Biochemist: The target is a glutaredoxin domain-containing protein: MKVEMYTLSTCPWCNKTKEFFKEKNIDFNYIDYDLADDEEKKRIIADMRQSAGQTSFPFVKIDDEVVVGYDIDKYEELIAKAS

The starting design is a 94-residue minibinder: SEEERRRRFREVKREIEEEMEGLFGDISLREFARRNNMELEDAEDVYADQLANDERSAIQFMREKGFTEEEIEEIRRMFQRFYDRFQRRAKREQ

Folding the sequences together gives this model.
């Protein structure tokens, strides 16, 4: 199972999302949008609009599925699917 | 006890409010963009989307912690204040 996120370094719900995956012992990668260079920022916004029609952090990809925001019920649903 | 639960609720509510005020305080869209190192042209969409999703996240978090629907309604009213400020500011900037 592959977990990747777009985050803001100042976002409390991003931190709570990271804590959730840590508690489940699930490895993840993330990119802090606010610390990314201009080209990467453009790519992130475009990806969010293309894949979900929303621009909100945390933006979580679990395998091929997108979850916008801190949404534990959805994370658990997708984790169970991948098991 | 009920007194302990009410104290815990007030503490959690205050923590969420302080975090949201830091992100969405009574600030202009330009200031929001500046604080998050974000292009102004993207900032309006991000602000609106982020506020809506942060409300949903807070409500889910409060339910996970076992707070009552009455207490959760206080959280909804708190977020309404942020929505109202955003809407008023957006109108003035038009």

Where do they meet?

Structural biologist: Binder helix 3 lies along target Q54 to F57 and V68 to I72, and against W13. The loop before it reaches target Y33, D34 and K41. All structures and binding outcomes here are computed predictions, not measurements.

Biochemist: Take binder mutations D45->E, Q50->H and N53->D. D45 pairs with target R49, while Q50 and N53 hydrogen-bond within target Q54 to F57. Is the mutant tighter or looser?

Structural biologist: Much looser, the prediction says, and no reliable pose emerges. That loop may need its amide partners, but the mutations can't be judged separately.

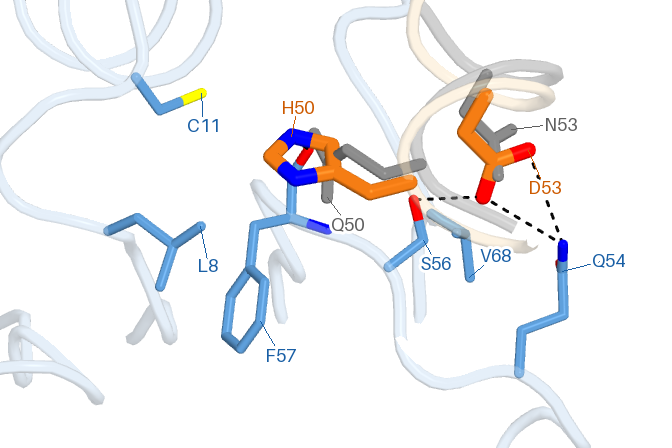
Q50->H and N53->D near target Q54, S56 and F57, with old side chains gray, new ones orange and target residues blue. These views use one predicted model apiece and draw its polar contacts as dashes; the description keeps to bonds found in a majority of the models.

Biochemist: N37 holds target D34 and K41; R56 holds target V68 and D71. Are N37->K and R56->V favourable?

Structural biologist: They look neutral in the model. K37 keeps only the backbone bond to K41, and V56 loses contact. New packing on target Y70 and I72 may compensate.

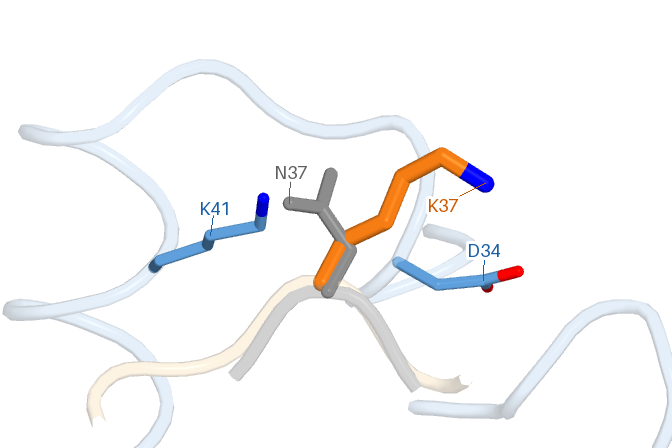
N37->K beside target D34 and K41.

Biochemist: Is a mutant with N37->H, D45->W and F61->M worth synthesizing? Besides the contacts of N37 and D45, F61 rests on target W13 and K16.

Structural biologist: No, it probably binds far worse, and its placement is uncertain. Giving up both a salt bridge and aromatic packing may be too costly.

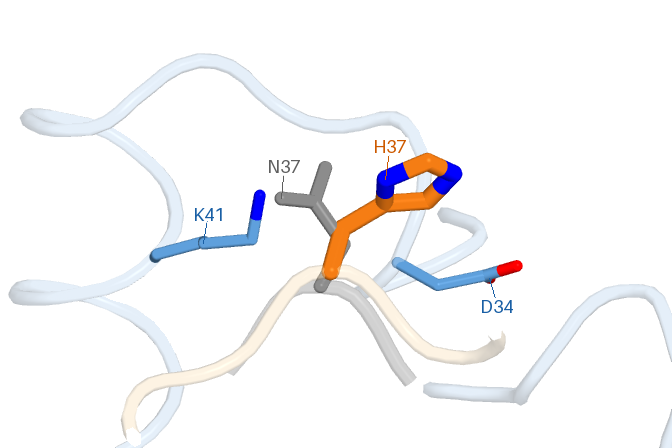
N37->H beside target D34 and K41.

Biochemist: M20 grazes target W13, and M38 lies against target Y33. Should we expect improvement from M20->A and M38->E?

Structural biologist: No, expect a steep decline. E38 pairs with target R49, but the pose shifts and binder N37 loses its hydrogen bonds. Position 38 may need to stay hydrophobic.

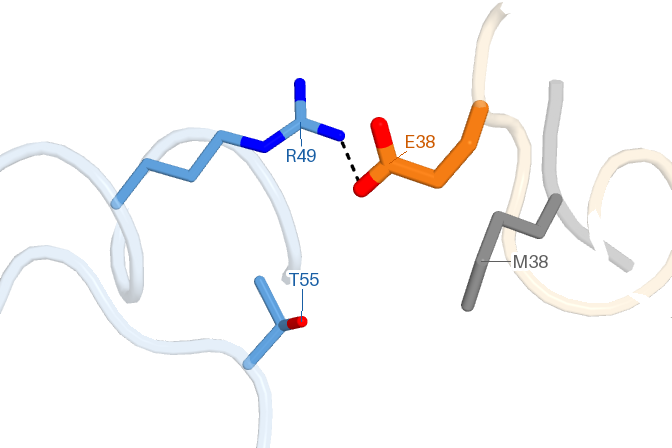
M38->E near target R49 and T55, with the old binder overlaid on the new pose.

Biochemist: E19 touches target P12, M38 touches Y33, and V46's backbone bonds to target T55. Would E19->W, M38->F and V46->P reinforce the interaction?

Structural biologist: They are predicted to undermine it. W19 spreads over target L8 and T10 to P12, but F38 leaves Y33 for target I45 and F57. P46 loses contact, and proline may distort helix 3.

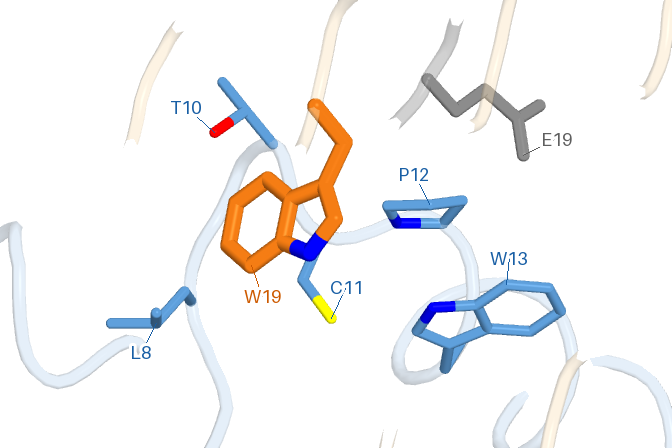
E19->W beside target L8, T10, C11 and P12.

Biochemist: With R56 on target V68 and D71, and F61 on W13 and K16, are R56->F and F61->W tighter or looser?

Structural biologist: Looser, as modelled. F56 finds no lasting partner, W61 trades K16 for target Y70, and contacts with target Q54 disappear. The bulkier rings may displace the helix.

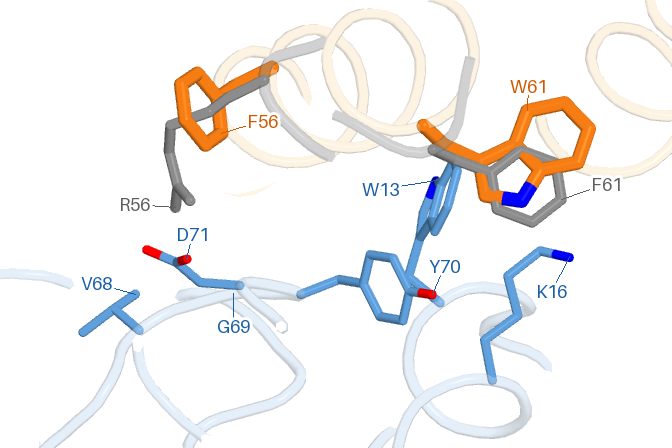
F61->W and R56->F near target W13, K16, Y70 and D71.

Biochemist: E15 has no steady partner, and M38 sits on target Y33. Are E15->Q and M38->L favourable?

Structural biologist: Favourable in the prediction, so this becomes the incumbent. Q15 stays free, L38 keeps Y33, and binder F61 adds target Y70. Leucine may seat the loop better, though the mutations aren't separated.

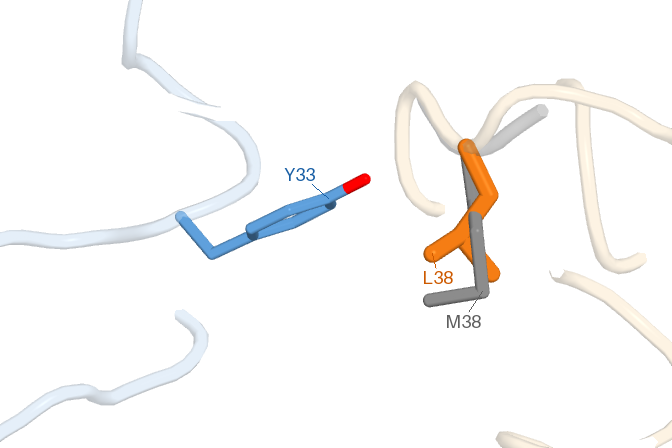
M38->L against target Y33.

Biochemist: N36 brushes target L8, T10, Y33 and D34, while Q60 hydrogen-bonds to target D71. Are N36->E and Q60->N worth making?

Structural biologist: No, predicted binding is far worse. N60 switches to target Y70's backbone. E36 sits near D34, and binder N37 loses hold of that aspartate, suggesting charge repulsion.

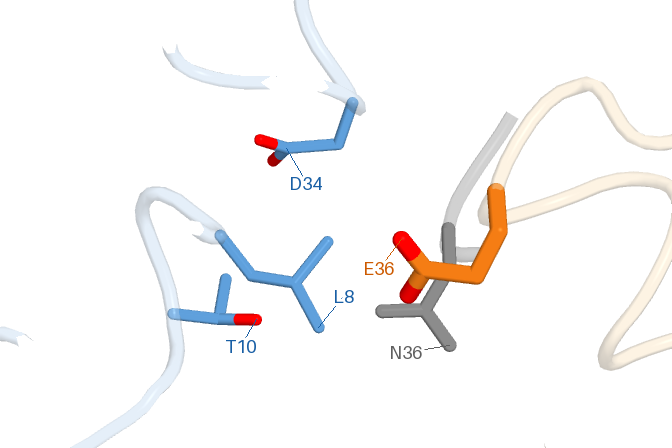
N36->E near target L8, T10 and D34.

Biochemist: Should E19->A, N36->Q and D54->N improve it? E19 touches target P12, N36 brushes the D34 region, and D54 lies on target W13.

Structural biologist: No, expect a large drop. The model can't place this mutant convincingly, so contacts offer no explanation.

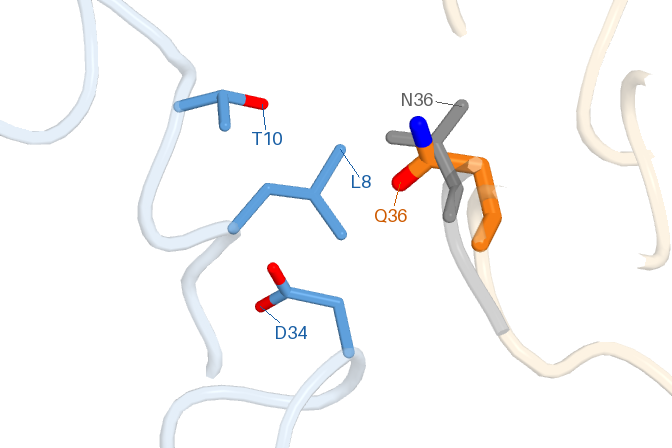
N36->Q near target L8, T10 and D34.

Biochemist: N53 hydrogen-bonds to target Q54 and S56, and binder D54 touches W13. Would N53->F and D54->W reinforce binding?

Structural biologist: They likely weaken it severely, leaving no trustworthy pose. Large neighbouring rings may not fit here, and phenylalanine can't replace the amide's hydrogen bonds.

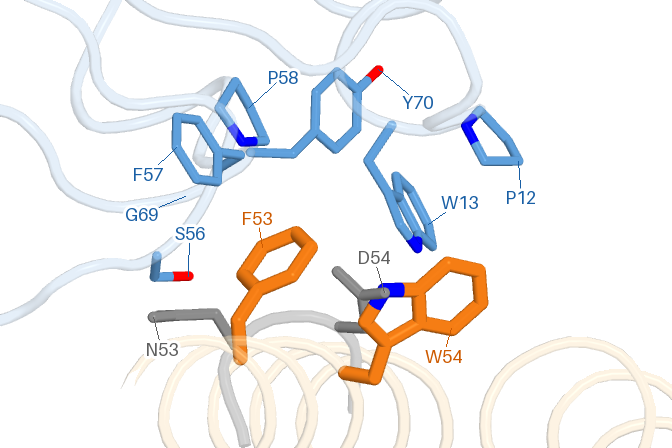
N53->F and D54->W near target W13, S56 and F57.

Biochemist: Now V46->T, where valine skims target I45, T55 and F57, with N53->Y at target Q54 and S56. Tighter or looser?

Structural biologist: Predicted to be far looser, again without a dependable pose. Aspartate, phenylalanine and tyrosine at 53 all accompany this result, which suggests asparagine matters.

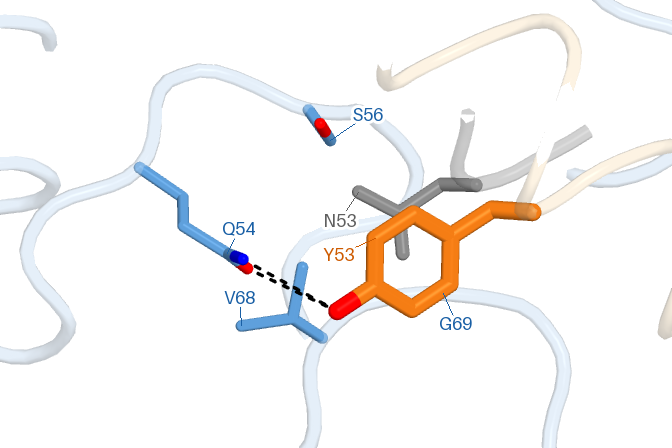
N53->Y near target Q54 and S56.

Biochemist: N37 holds target D34 and K41, Q60 holds D71, and E64 touches target I72 near D73. Are N37->G, Q60->N and E64->R favourable?

Structural biologist: Favourable by prediction, and the incumbent now carries them alongside Q15 and L38. G37 keeps the backbone bond to K41, N60 bonds to D73, and R64 pairs with target D73 and E76. Binder N36 gains target T10, and E19 gains K16. Turning repulsion into attraction at 64 plausibly helps, though it isn't isolated.

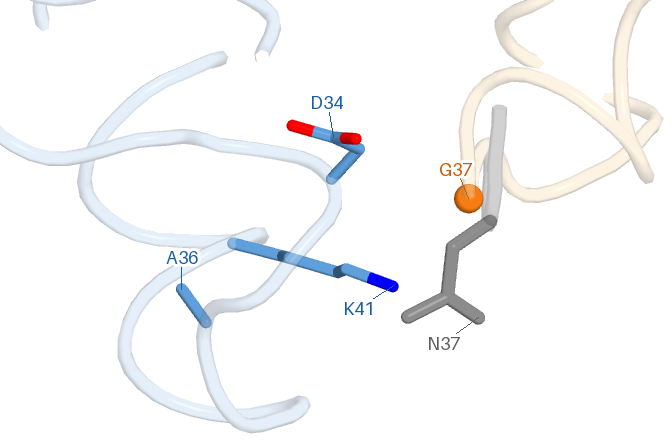
N37->G beside target D34 and K41.

Biochemist: E3 is off the interface; N36 now touches target L8 and bonds to T10. Are E3->A and N36->E worth synthesizing?

Structural biologist: No, the mutant probably binds much worse. E36 loses T10, and binder G37 loses target K41. Since A3 also makes no contact, E36 is the likelier cause.

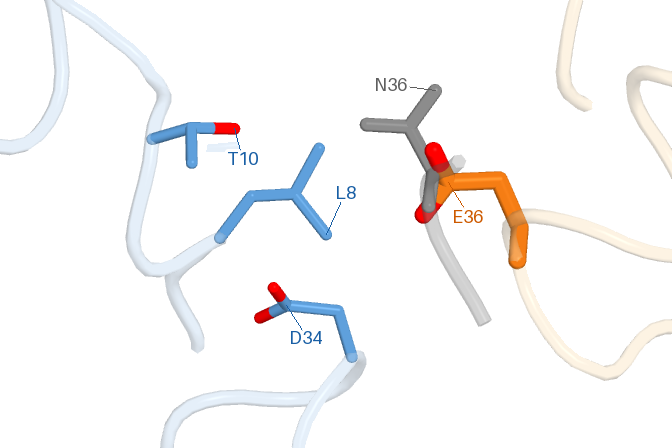
N36->E near target L8, T10 and D34.

Biochemist: V12 and Y47 lack steady partners, and D45 pairs with target R49. Should V12->L, D45->E and Y47->L bring improvement?

Structural biologist: No, expect a decline. L12 reaches target W13, L47 stays free and E45 keeps R49, yet links to target T10, K16 and K41 vanish. The contacts don't reveal which mutation is responsible.

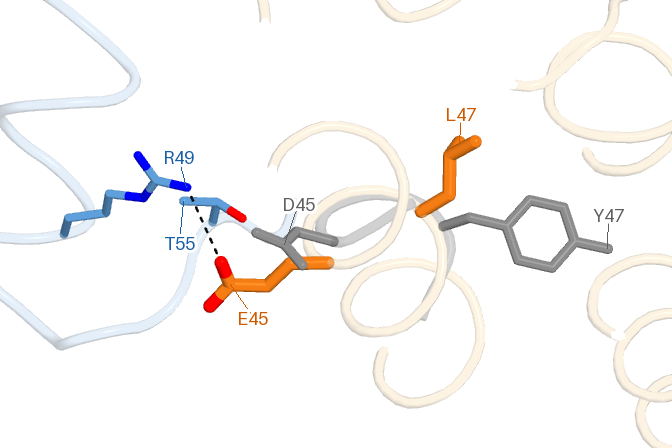
D45->E and Y47->L near target R49 and T55.

Biochemist: E18 makes no steady contact, and V46 only skims target I45, T55 and F57. Would E18->R and V46->F reinforce the interaction?

Structural biologist: They likely undermine it badly. R18 stays free. F46 settles against target Y33, I45 and F57, but the T10, K16 and K41 links break, perhaps because the ring wedges the partners apart.

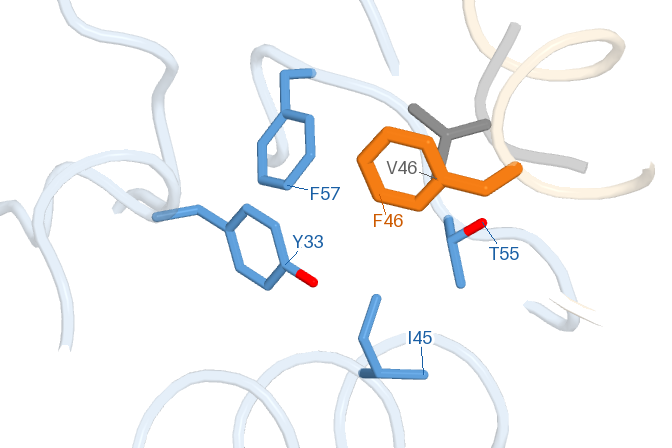
V46->F among target Y33, I45, T55 and F57.

Biochemist: R10 is off the interface, and R56 bonds to target V68's backbone. Are R10->E and R56->Q tighter or looser?

Structural biologist: Neither; predicted affinity roughly matches the incumbent, which stays. E10 and Q56 make no lasting contact, so R56 again looks dispensable.

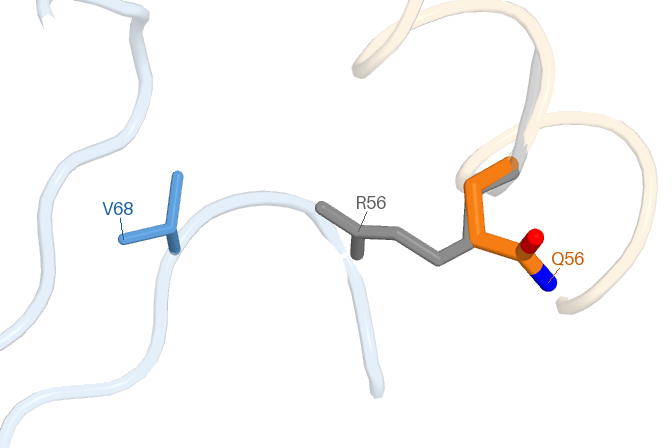
R56->Q beside target V68.

Biochemist: Are N36->E and V46->F favourable together? N36 holds target L8 and T10, and V46 skims I45, T55 and F57.

Structural biologist: Strongly unfavourable in the model. E36 pairs with target K41 and F46 meets Y33, I45 and F57, but binder G37 loses K41 and L38 loses Y33. The newcomers seem to displace the loop's own contacts.

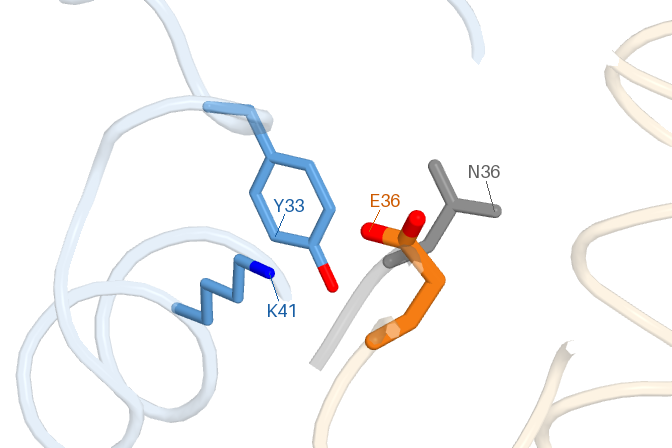
N36->E near target Y33 and K41, with the old binder overlaid on the new pose.

Biochemist: Is that pair, N36->E and V46->F, worth making with R30->A, where the arginine has no steady partner?

Structural biologist: No, predicted binding is far worse. A30 stays free, E36's backbone bonds to target Y33, and F46 meets target I45, T55 and F57. Binder G37 and L38 again lose their partners, suggesting the same disruption.

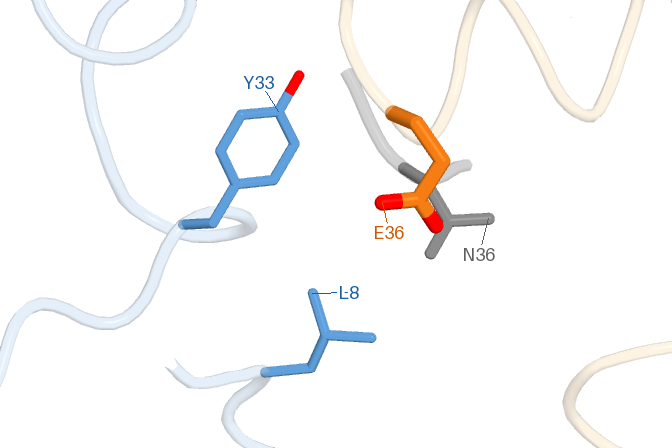
N36->E near target L8 and Y33, with the old binder overlaid on the new pose.

Biochemist: Which design comes out best?

Structural biologist: The one with E15->Q, N37->G, M38->L, Q60->N and E64->R. It is predicted to bind better than the start, with a confidently modelled interface.

Its sequence is: SEEERRRRFREVKRQIEEEMEGLFGDISLREFARRNGLELEDAEDVYADQLANDERSAINFMRRKGFTEEEIEEIRRMFQRFYDRFQRRAKREQ

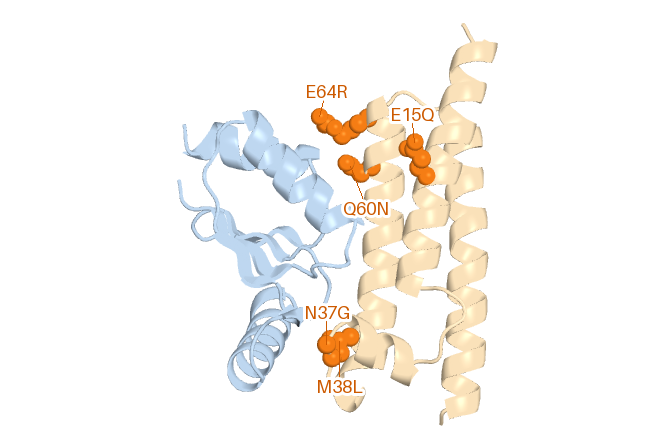
The final complex, target pale blue and binder pale orange, with side chains that differ from the start as orange spheres.

Biochemist: So what does this target want?

Structural biologist: The predictions favor a polar face on helix 3: binder D49, Q50 and N53 hydrogen-bonding to target Q54 through F57, and D42 and D45 pairing with target R49. Binder D54, S57, A58 and F61 gather around target W13, while a positive side chain at 64 suits target D73 and E76. Before that helix, they favor a short amide at 36 for target T10, a backbone bond from 37 to target K41, and leucine at 38 on target Y33. Binder position 56 is tolerant.

Mutations came in groups, so the cautions are inferences: avoid lengthening or charging N36, replacing N53, putting glutamate or phenylalanine at 38, and putting phenylalanine or proline at 46. Extra local packing tends not to pay when existing polar contacts are lost.